# A helical minibinder on the surface of FlgB

The binder covers a largely helical surface of FlgB, a flagellar basal body rod protein, here from an unclassified Solimonas. Leucine, isoleucine and methionine side chains give this surface a nonpolar character, interrupted by threonines, asparagines and histidines, with an acidic patch at one end. All structures here are predictions, and every verdict on binding is computed from them, not measured.

Target sequence: MSDPLSSVTFDLALASLDLSMARHRLIAANIANHATAGYEPQRLDFESHLAAINASAQAGAPQADVREQLRALVEGLPVEAQGGQTVQLDDEINQLLTNTLHYNAVLTGLGKLGALNKIAIDGAP

Starting binder, 85 residues: EEEEEEEEEEEIEELIKKLKKLLKKVFKKGPGPKLSRILRKIKIIILMAEAAMEEEGDDEYKPYRYEFQKETLKLAIAFLQEQLQ

In silico complex, binder last:
């Protein structure tokens, strides 16, 4: 079972915040370029990448390797241009809402995890 | 630091007020079903921004929350302004 006090869980949440901020900037860029000829909307779908890293951690990957995978993901930003598509402003608002909900949920979870982690740390390494 | 937080809160409040006014104007134009669903999502964005400003206590992540909410509101405003033109 996942341990909510696990440092891997905390690391994943922090990476999720960084990636959500990057995605927010892509949404802004798509909106700003909706009238730019030839512009293709850009997407950042990082959730499957995080799931794969989490699966690696659950399979026993060392914590240092997991942190490097997360760092590489955040720095590498697997942005994908949506070839053959134009910016649809209503789609961008859907993405804006979804990304905002996700960001706020992770922040709330981090706050609660941090509080629980502080209580447990008196006995933790 | 505290003065900057109060300025950020005032900016967010002004953005919320502007977004609410624009939202009301777009609803008055009788939007179709797809746009109406989008406008309801913008209402949720407003509620989230208001909730973030009502949270009390020391929130280590408050600056991140405010920055993200501010950018979200600005983009929603830009979207509604486009719908009015």
């Amino acid at each position: 079972m996942s341990d909510p006090l696990s440092s891997v869980t905390f690391d994943l949440a922090l990476a999720s915040l960084d990636l959500s901020m990057a995605r927010h900037r892509l949404i802004a860029a798509n909106i700003a370029n909706h009238a730019t000829a030839g512009y293709e909307p850009q997407r950042l779908d990082f959730e499957s990448h995080l799931a794969a890293i989490n699966a690696s951690a659950q399979a026993g990957a060392p914590q240092a390797d997991v942190r490097e995978q997360l760092r590489a993901l955040v720095e590498g930003l697997p942005v994908e241009a949506q070839g053959g598509q134009t910016v649809q402003l209503d789609d961008e608002i859907n993405q804006l809402l979804t990304n905002t909900l996700h960001y706020n949920a992770v922040l709330t979870g981090l706050g609660k995890l941090g509080a629980l982690n502080k209580i447990a740390i008196d006995g933790a390494p | 630091e505290e003065e900057e937080e109060e300025e950020e809160e005032e900016e967010i409040e002004e953005l919320i007020k502007k977004l609410k006014k624009l939202l009301k104007k777009v609803f008055k134009k009788g939007p179709g079903p797809k746009l109406s669903r989008i406008l309801r999502k913008i209402k949720i964005i407003i509620l989230m921004a208001e909730a973030a400003m009502e949270e009390e206590g020391d929130d280590e992540y408050k600056p991140y929350r405010y920055e993200f909410q501010k950018e979200t509101l600005k983009l929603a405003i830009a979207f509604l302004q486009e719908q009015l033109q």

The binder's second helix lies along the target from Asp90 to Leu101. Its third helix contacts the same target helix and reaches across to another, which carries Met21, His24, Ala28 and Ile31. Each design makes one swap in the reference, the best binder so far, which at the outset is the starting sequence.

## Along the target helix from Asn94 to Gly111

Lys41Arg, in the binder's second helix, leaves predicted binding unchanged and is not kept. Lysine hydrogen-bonds to target Asn94 and rests against target Leu97. Arginine preserves the charge and the hydrogen bond but leaves Leu97, which binder Met48 now touches, perhaps in compensation.

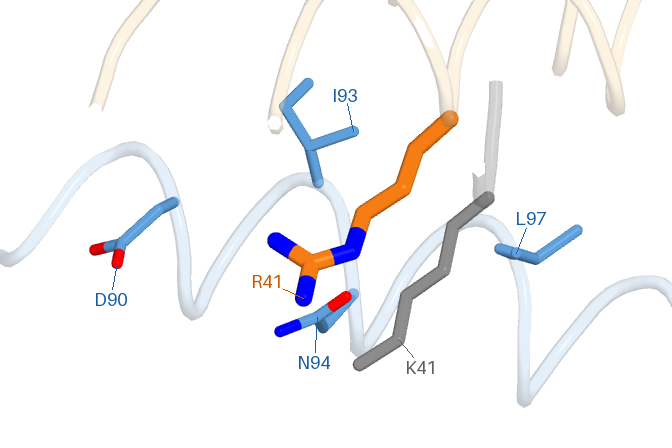
Lys41Arg, with the old side chain in gray, the new one in orange and target Asp90, Ile93, Asn94 and Leu97 in blue. The close-ups each come from a single predicted structure, whose polar contacts are dashed; the text goes by what most predictions agree on, which may be fewer bonds.

Gln69Ile, in the third helix, ranks better and becomes the reference. Both side chains only graze the target, glutamine at Asn104 and isoleucine at Thr100 and Asn104. Such light contact hardly explains the gain, although a nonpolar group may suit the margin of the interface better than an amide.

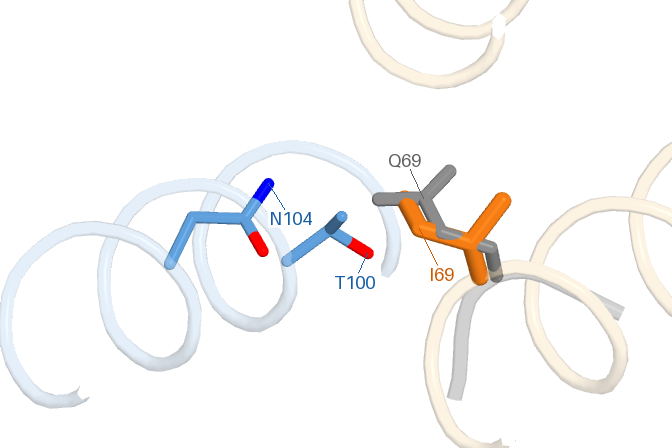
Gln69Ile beside target Thr100 and Asn104.

With Tyr61Leu, computed binding holds level, and the tyrosine stays. Its ring lies against target Leu107, Leu110 and Gly111, whereas leucine reaches only Leu107. The salt bridge from binder Lys34 to target Asp90 also disappears, while binder Leu75 gains target His24. The ring's longer reach seems dispensable.

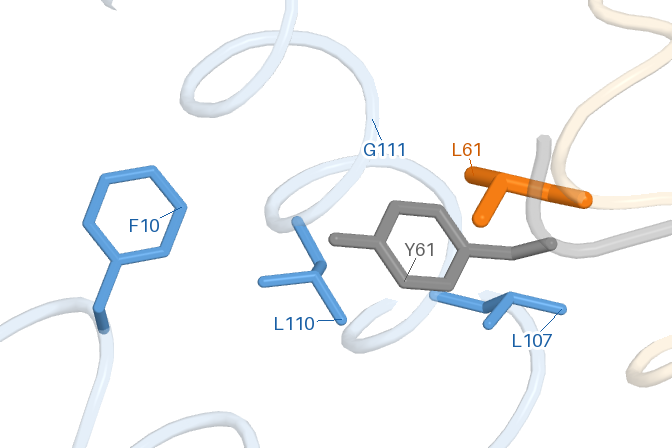
Tyr61Leu with target Phe10, Leu107, Leu110 and Gly111.

Ile69Val ranks worse, so isoleucine remains. Valine is similarly branched but one carbon smaller, and it loses the faint contacts with target Thr100 and Asn104. Nonpolar character alone is apparently not enough here, and size may matter too.

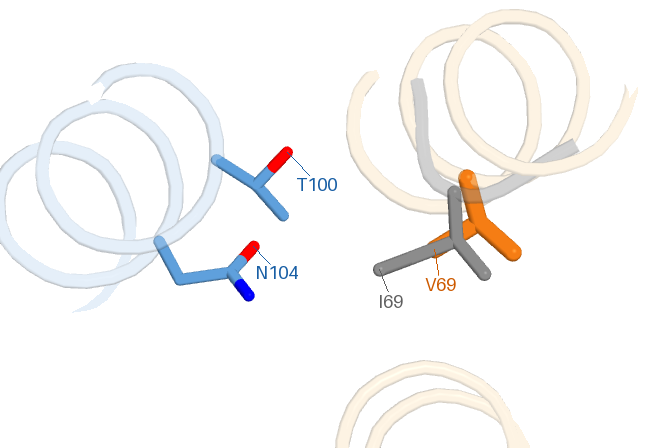
Ile69Val near target Thr100 and Asn104.

## Around target His34, Asp90 and Ala28

The Glu82Pro design ranks about the same and is set aside. Glutamate touches and hydrogen-bonds to His34 in a target loop, while proline makes no lasting contact, and binder Lys34 loses its salt bridge to target Asp90. Proline usually disrupts helices, but it may be tolerated this close to the end of the chain.

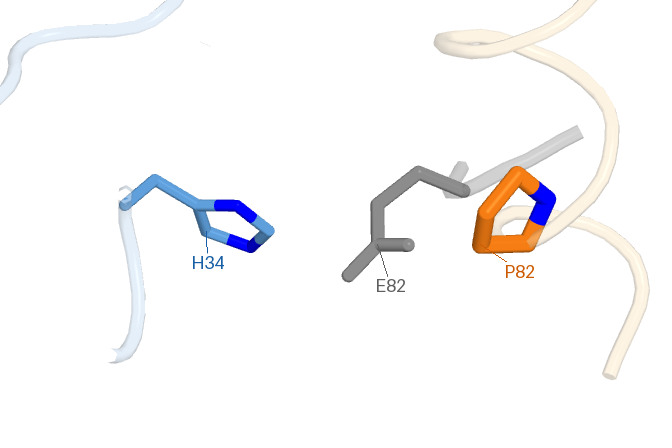
Glu82Pro and target His34.

Ile38Lys is predicted to weaken binding and is dropped. Either side chain lies against target Asp90 and Ile93. With lysine, binder Lys34 loses its salt bridge to Asp90, though other designs absorb that loss, and new contacts form elsewhere. A likelier cost is putting a flexible, charged residue where a compact hydrophobic one covers target Ile93.

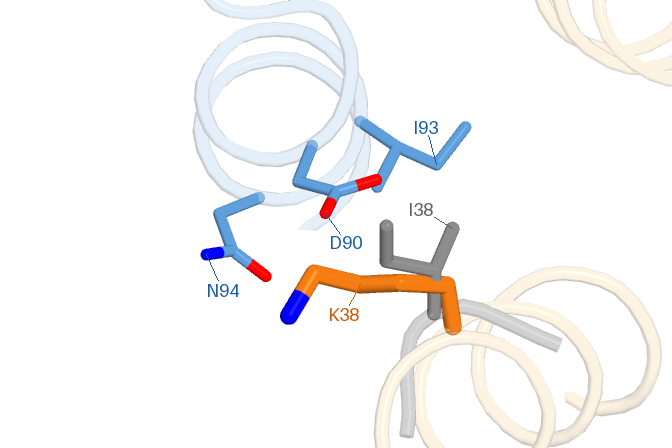
Ile38Lys with target Asp90, Ile93 and Asn94.

Leu75Ala sends computed binding sharply down, and leucine is retained. Alanine still touches the same target residues, Ala28 and Leu96, but a methyl group presumably fills far less of the space between the target's helices. Binder Ile45 also loses target Leu96, and binder Thr72 no longer rests on target Thr100. New contacts, including a salt bridge from binder Glu67 to target Arg25, do not make up the difference.

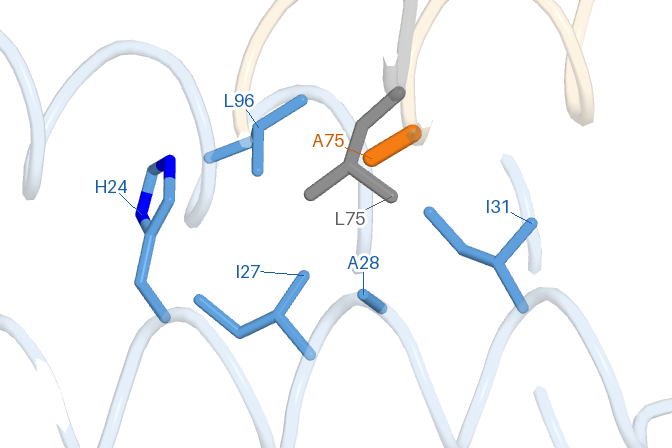
Leu75Ala among target His24, Ile27, Ala28, Ile31 and Leu96.

## The margins near target Asn104 and Ala32

Predicted binding is unchanged by Ile69Leu, and the reference keeps isoleucine. Leucine lacks even isoleucine's glancing contacts with target Thr100 and Asn104, so their loss is unlikely to explain the valine result. Leucine and isoleucine share the same nonpolar bulk, which may help to hold the binder's own helices in place.

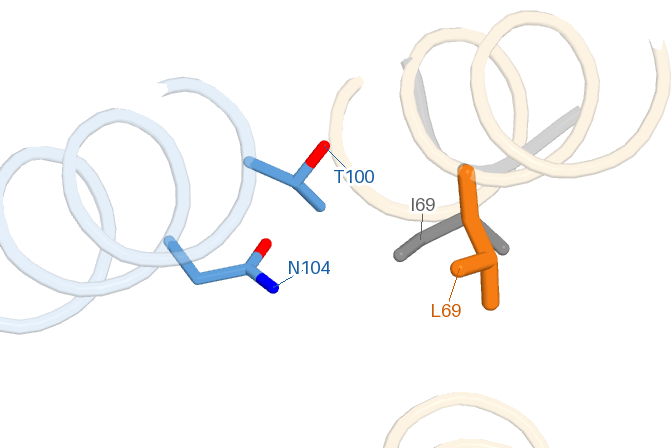
Ile69Leu alongside target Thr100 and Asn104.

Ala78Lys ranks level with the reference and is not adopted. Alanine has no regular partner on the target, and lysine merely brushes Ala32. Elsewhere, binder Arg65 gains a hydrogen bond to the backbone of target Asn104, while binder Glu82 lets go of target His34. This margin appears to have room for a long, charged side chain without rewarding it.

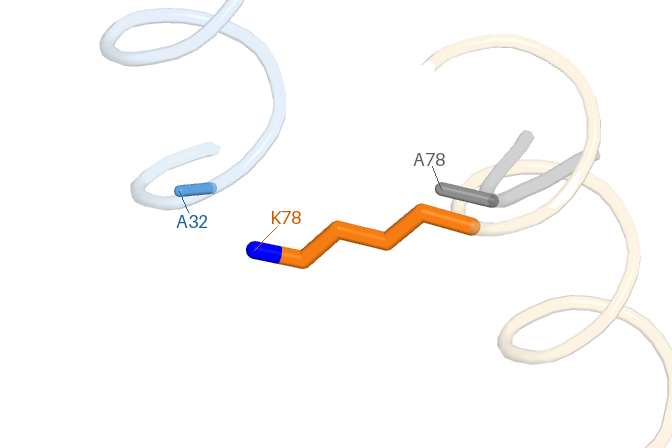
Ala78Lys next to target Ala32.

## The stretch from target Leu97 to Thr108

Computed binding goes down with Met48Ser, so methionine stays. It lies across target Leu97, Thr100 and Leu101, whereas serine only skims Thr100, Leu101 and Asn104. Among other rearrangements, binder Lys41 loses its hydrogen bond to target Asn94 and its contact with Leu97. A short polar side chain probably leaves these target leucines poorly covered.

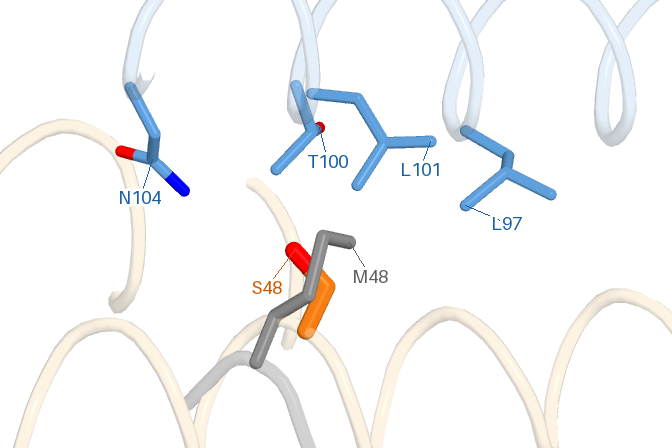
Met48Ser with target Leu97, Thr100, Leu101 and Asn104.

Arg65Gln is predicted to strengthen binding and joins Ile69 in the reference. Glutamine keeps arginine's contact with target Leu107 and adds a hydrogen bond to target Asn104, a natural pairing because amides both donate and accept. The binder also shifts: its Lys34 gains a salt bridge to target Asp91, its Lys41 a hydrogen bond to target Thr98, and its Ile42 a contact with target Leu97. Some packing is given up, including binder Ile45 on target Leu96. The gain may come from the new bond, the new seating or both.

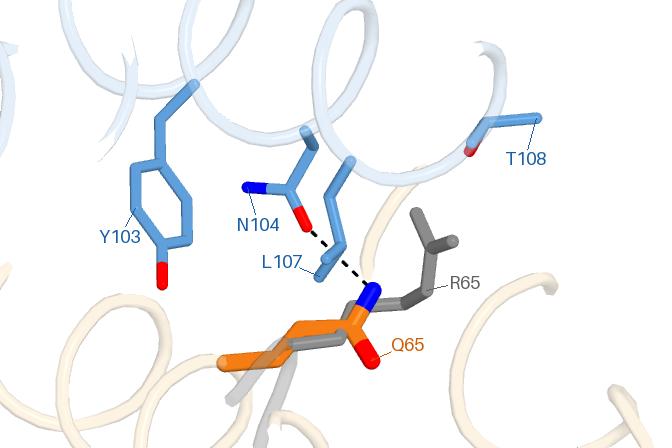
Arg65Gln with target Tyr103, Asn104, Leu107 and Thr108.

Ile45Val makes no clear difference to predicted binding and is not carried forward. Isoleucine touches target Leu97, Thr100 and Leu101. Valine loses the threonine but still meets both leucines, which may be the part that matters, and binder Tyr61 regains target Leu110.

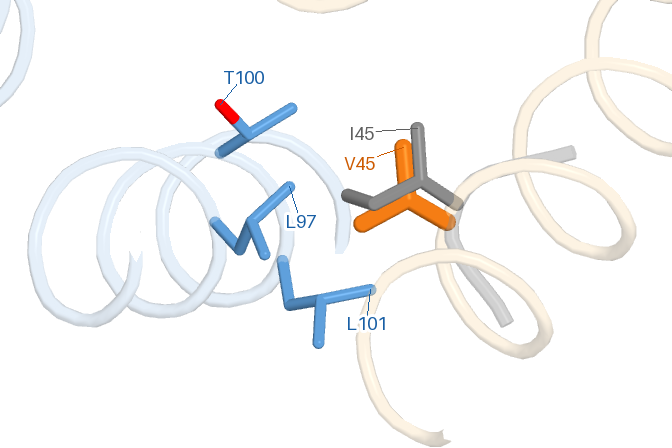
Ile45Val against target Leu97, Thr100 and Leu101.

Predicted binding is reduced by Ile69Thr, and the swap is discarded. Neither isoleucine in the current reference nor threonine holds a steady contact with the target, so the effect looks indirect. The binder moves again, losing the links to target Asp91, Thr98 and Leu97 that come with Gln65. As with valine, a smaller side chain, this time also polar, may support the binder's shape less well.

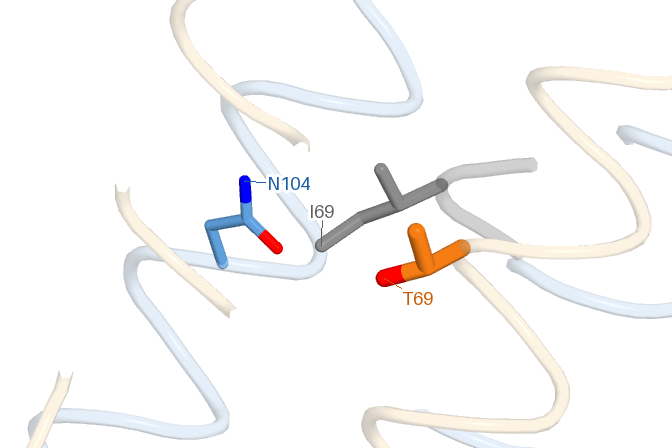
Ile69Thr near target Asn104.

## The target helix from Leu14 to His24

Tyr64Met ranks about the same, leaving the reference as it is. Tyrosine grazes target Met21 and Tyr103, while methionine settles more firmly against Met21, and binder Lys34 loses its salt bridge to target Asp90. The closer nonpolar contact brings no net predicted benefit.

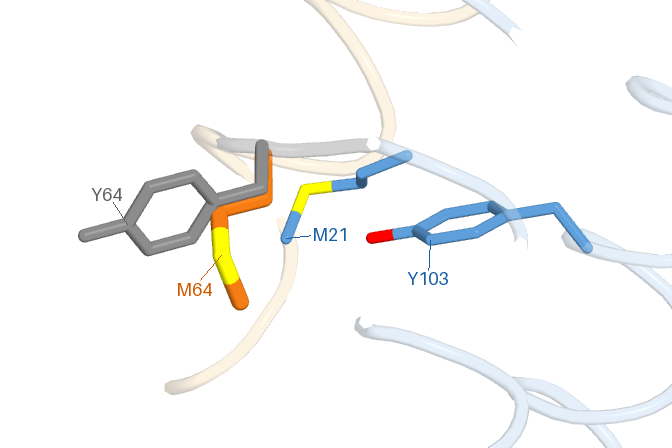
Tyr64Met with target Met21 and Tyr103.

After Glu71Asp, computed binding is steady, and glutamate is retained. Glutamate leans on target His24 and hydrogen-bonds to it, but aspartate, one methylene shorter, scarcely reaches the ring. That bond seems to add little, as is common where water can compete for both partners.

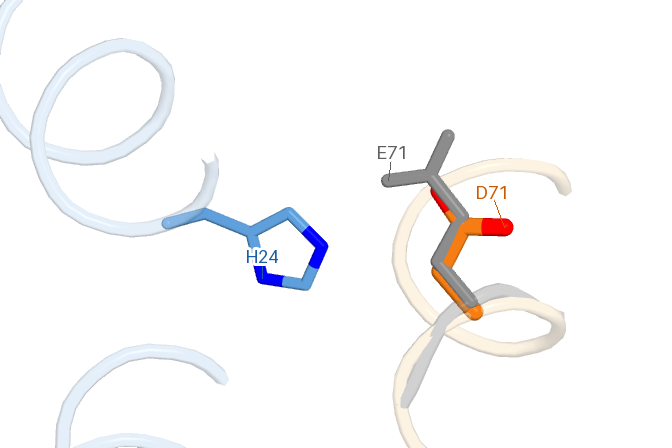
Glu71Asp beside target His24.

Phe68Met improves predicted binding and enters the reference with Gln65 and Ile69. Phenylalanine contacts target Ser20, Met21, His24, Thr100 and Tyr103, and methionine keeps all but Ser20. No new contact accounts for the gain. A flexible nonpolar chain may simply fit between the target's helices more comfortably than a rigid ring.

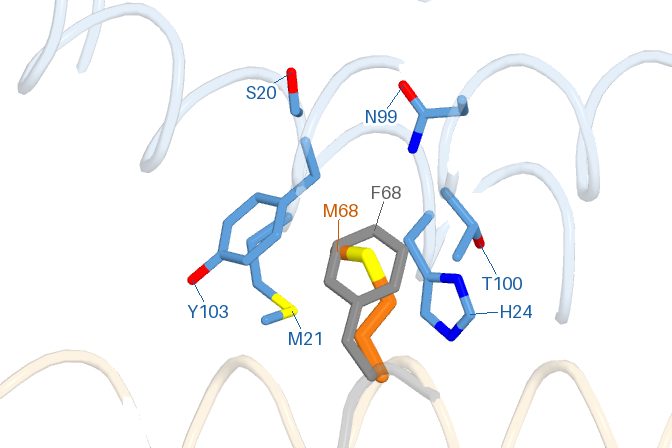
Phe68Met among target Ser20, Met21, His24, Asn99, Thr100 and Tyr103.

The Tyr61Asn design ranks alongside this reference and is not kept. Tyrosine now lies against target Leu14, Leu17 and Leu107, while asparagine touches only Leu107. Together with the leucine swap at this position, the result suggests that neither a ring nor a strongly hydrophobic group is required.

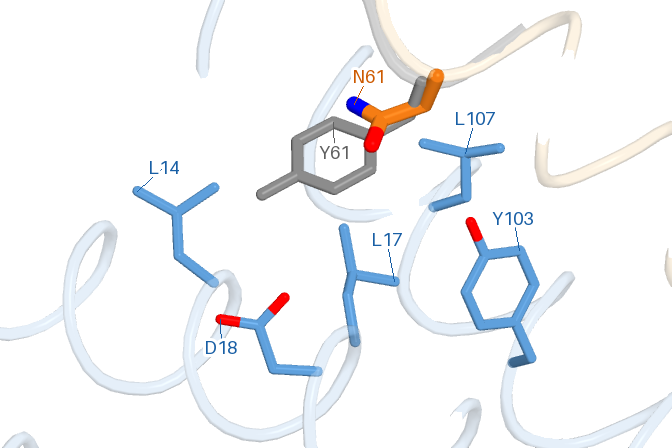
Tyr61Asn with target Leu14, Leu17, Asp18, Tyr103 and Leu107.

## The nonpolar surface around target Ile93 and Leu96

Phe79Tyr leaves computed binding where it is, and phenylalanine stays. Both rings rest on target Leu89, Asp90 and Ile93. Tyrosine adds a hydrogen bond to Asp90 while binder Lys34 loses its salt bridge to the same residue, so one polar interaction may just replace another.

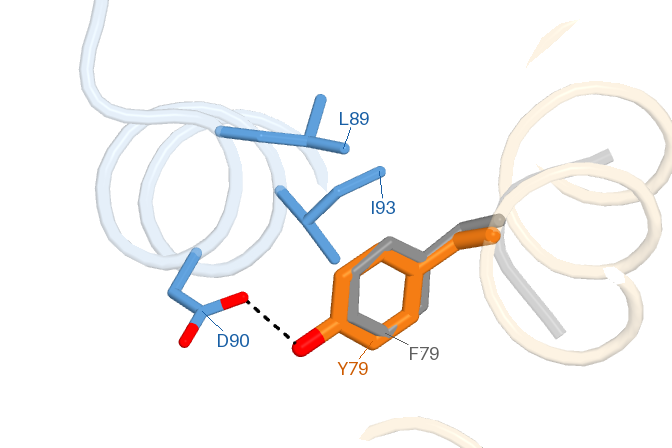
Phe79Tyr against target Leu89, Asp90 and Ile93.

With Leu75Tyr, predicted binding is unchanged, and the reference keeps leucine. Both side chains contact target Ala28, Ile31 and Leu96. Set against the alanine design, this suggests that the site needs filling but accepts either an aliphatic or an aromatic shape.

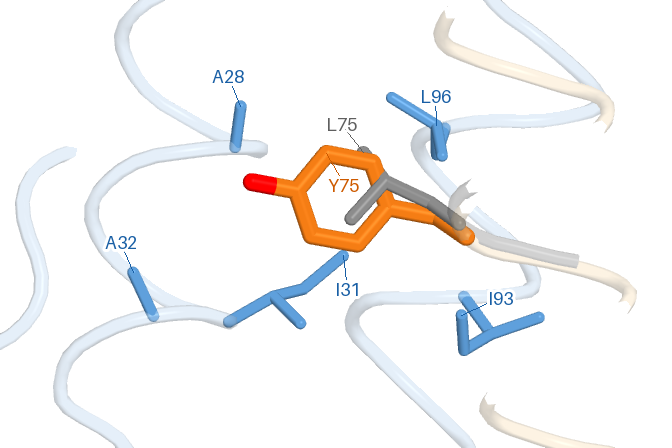
Leu75Tyr among target Ala28, Ile31, Ala32, Ile93 and Leu96.

## The whole interface

The best design combines Arg65Gln, Phe68Met and Gln69Ile, all in the binder's third helix. It ranks far better than the starting binder, and its interface is predicted with confidence.

Final sequence: EEEEEEEEEEEIEELIKKLKKLLKKVFKKGPGPKLSRILRKIKIIILMAEAAMEEEGDDEYKPYQYEMIKETLKLAIAFLQEQLQ

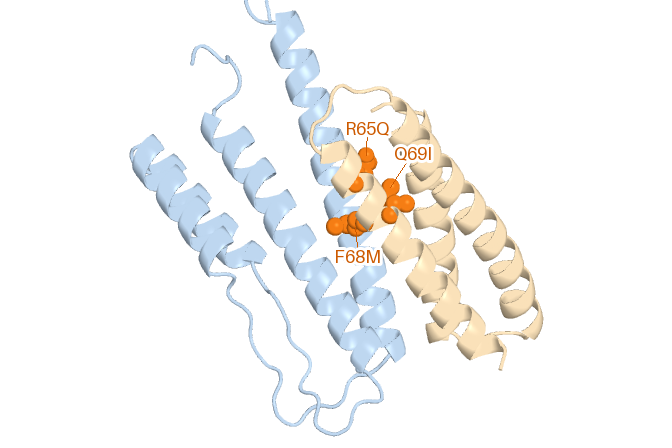
The final complex, with the target in pale blue, the binder in pale orange and the side chains changed by Arg65Gln, Phe68Met and Gln69Ile as orange spheres.

The predictions favor a binder that covers the nonpolar faces of FlgB's helices with substantial side chains. Binder position 75 needs bulk, leucine or tyrosine, against target Ala28, Ile31 and Leu96. Isoleucine is preferred to lysine at 38, methionine to serine at 48, and methionine to phenylalanine at 68, where the binder spans both target helices. Position 69 favors isoleucine or leucine despite making little or no contact. Among polar choices, glutamine at 65 is favored, with a hydrogen bond to target Asn104.

Binder positions 41, 45, 61, 64, 71, 78, 79 and 82 tolerate the swaps tried, and single hydrogen bonds or salt bridges often come and go without altering the ranking. The changes to avoid, by these predictions, are a very small side chain at 75, a short polar one at 48, lysine at 38, and a smaller or polar residue at 69.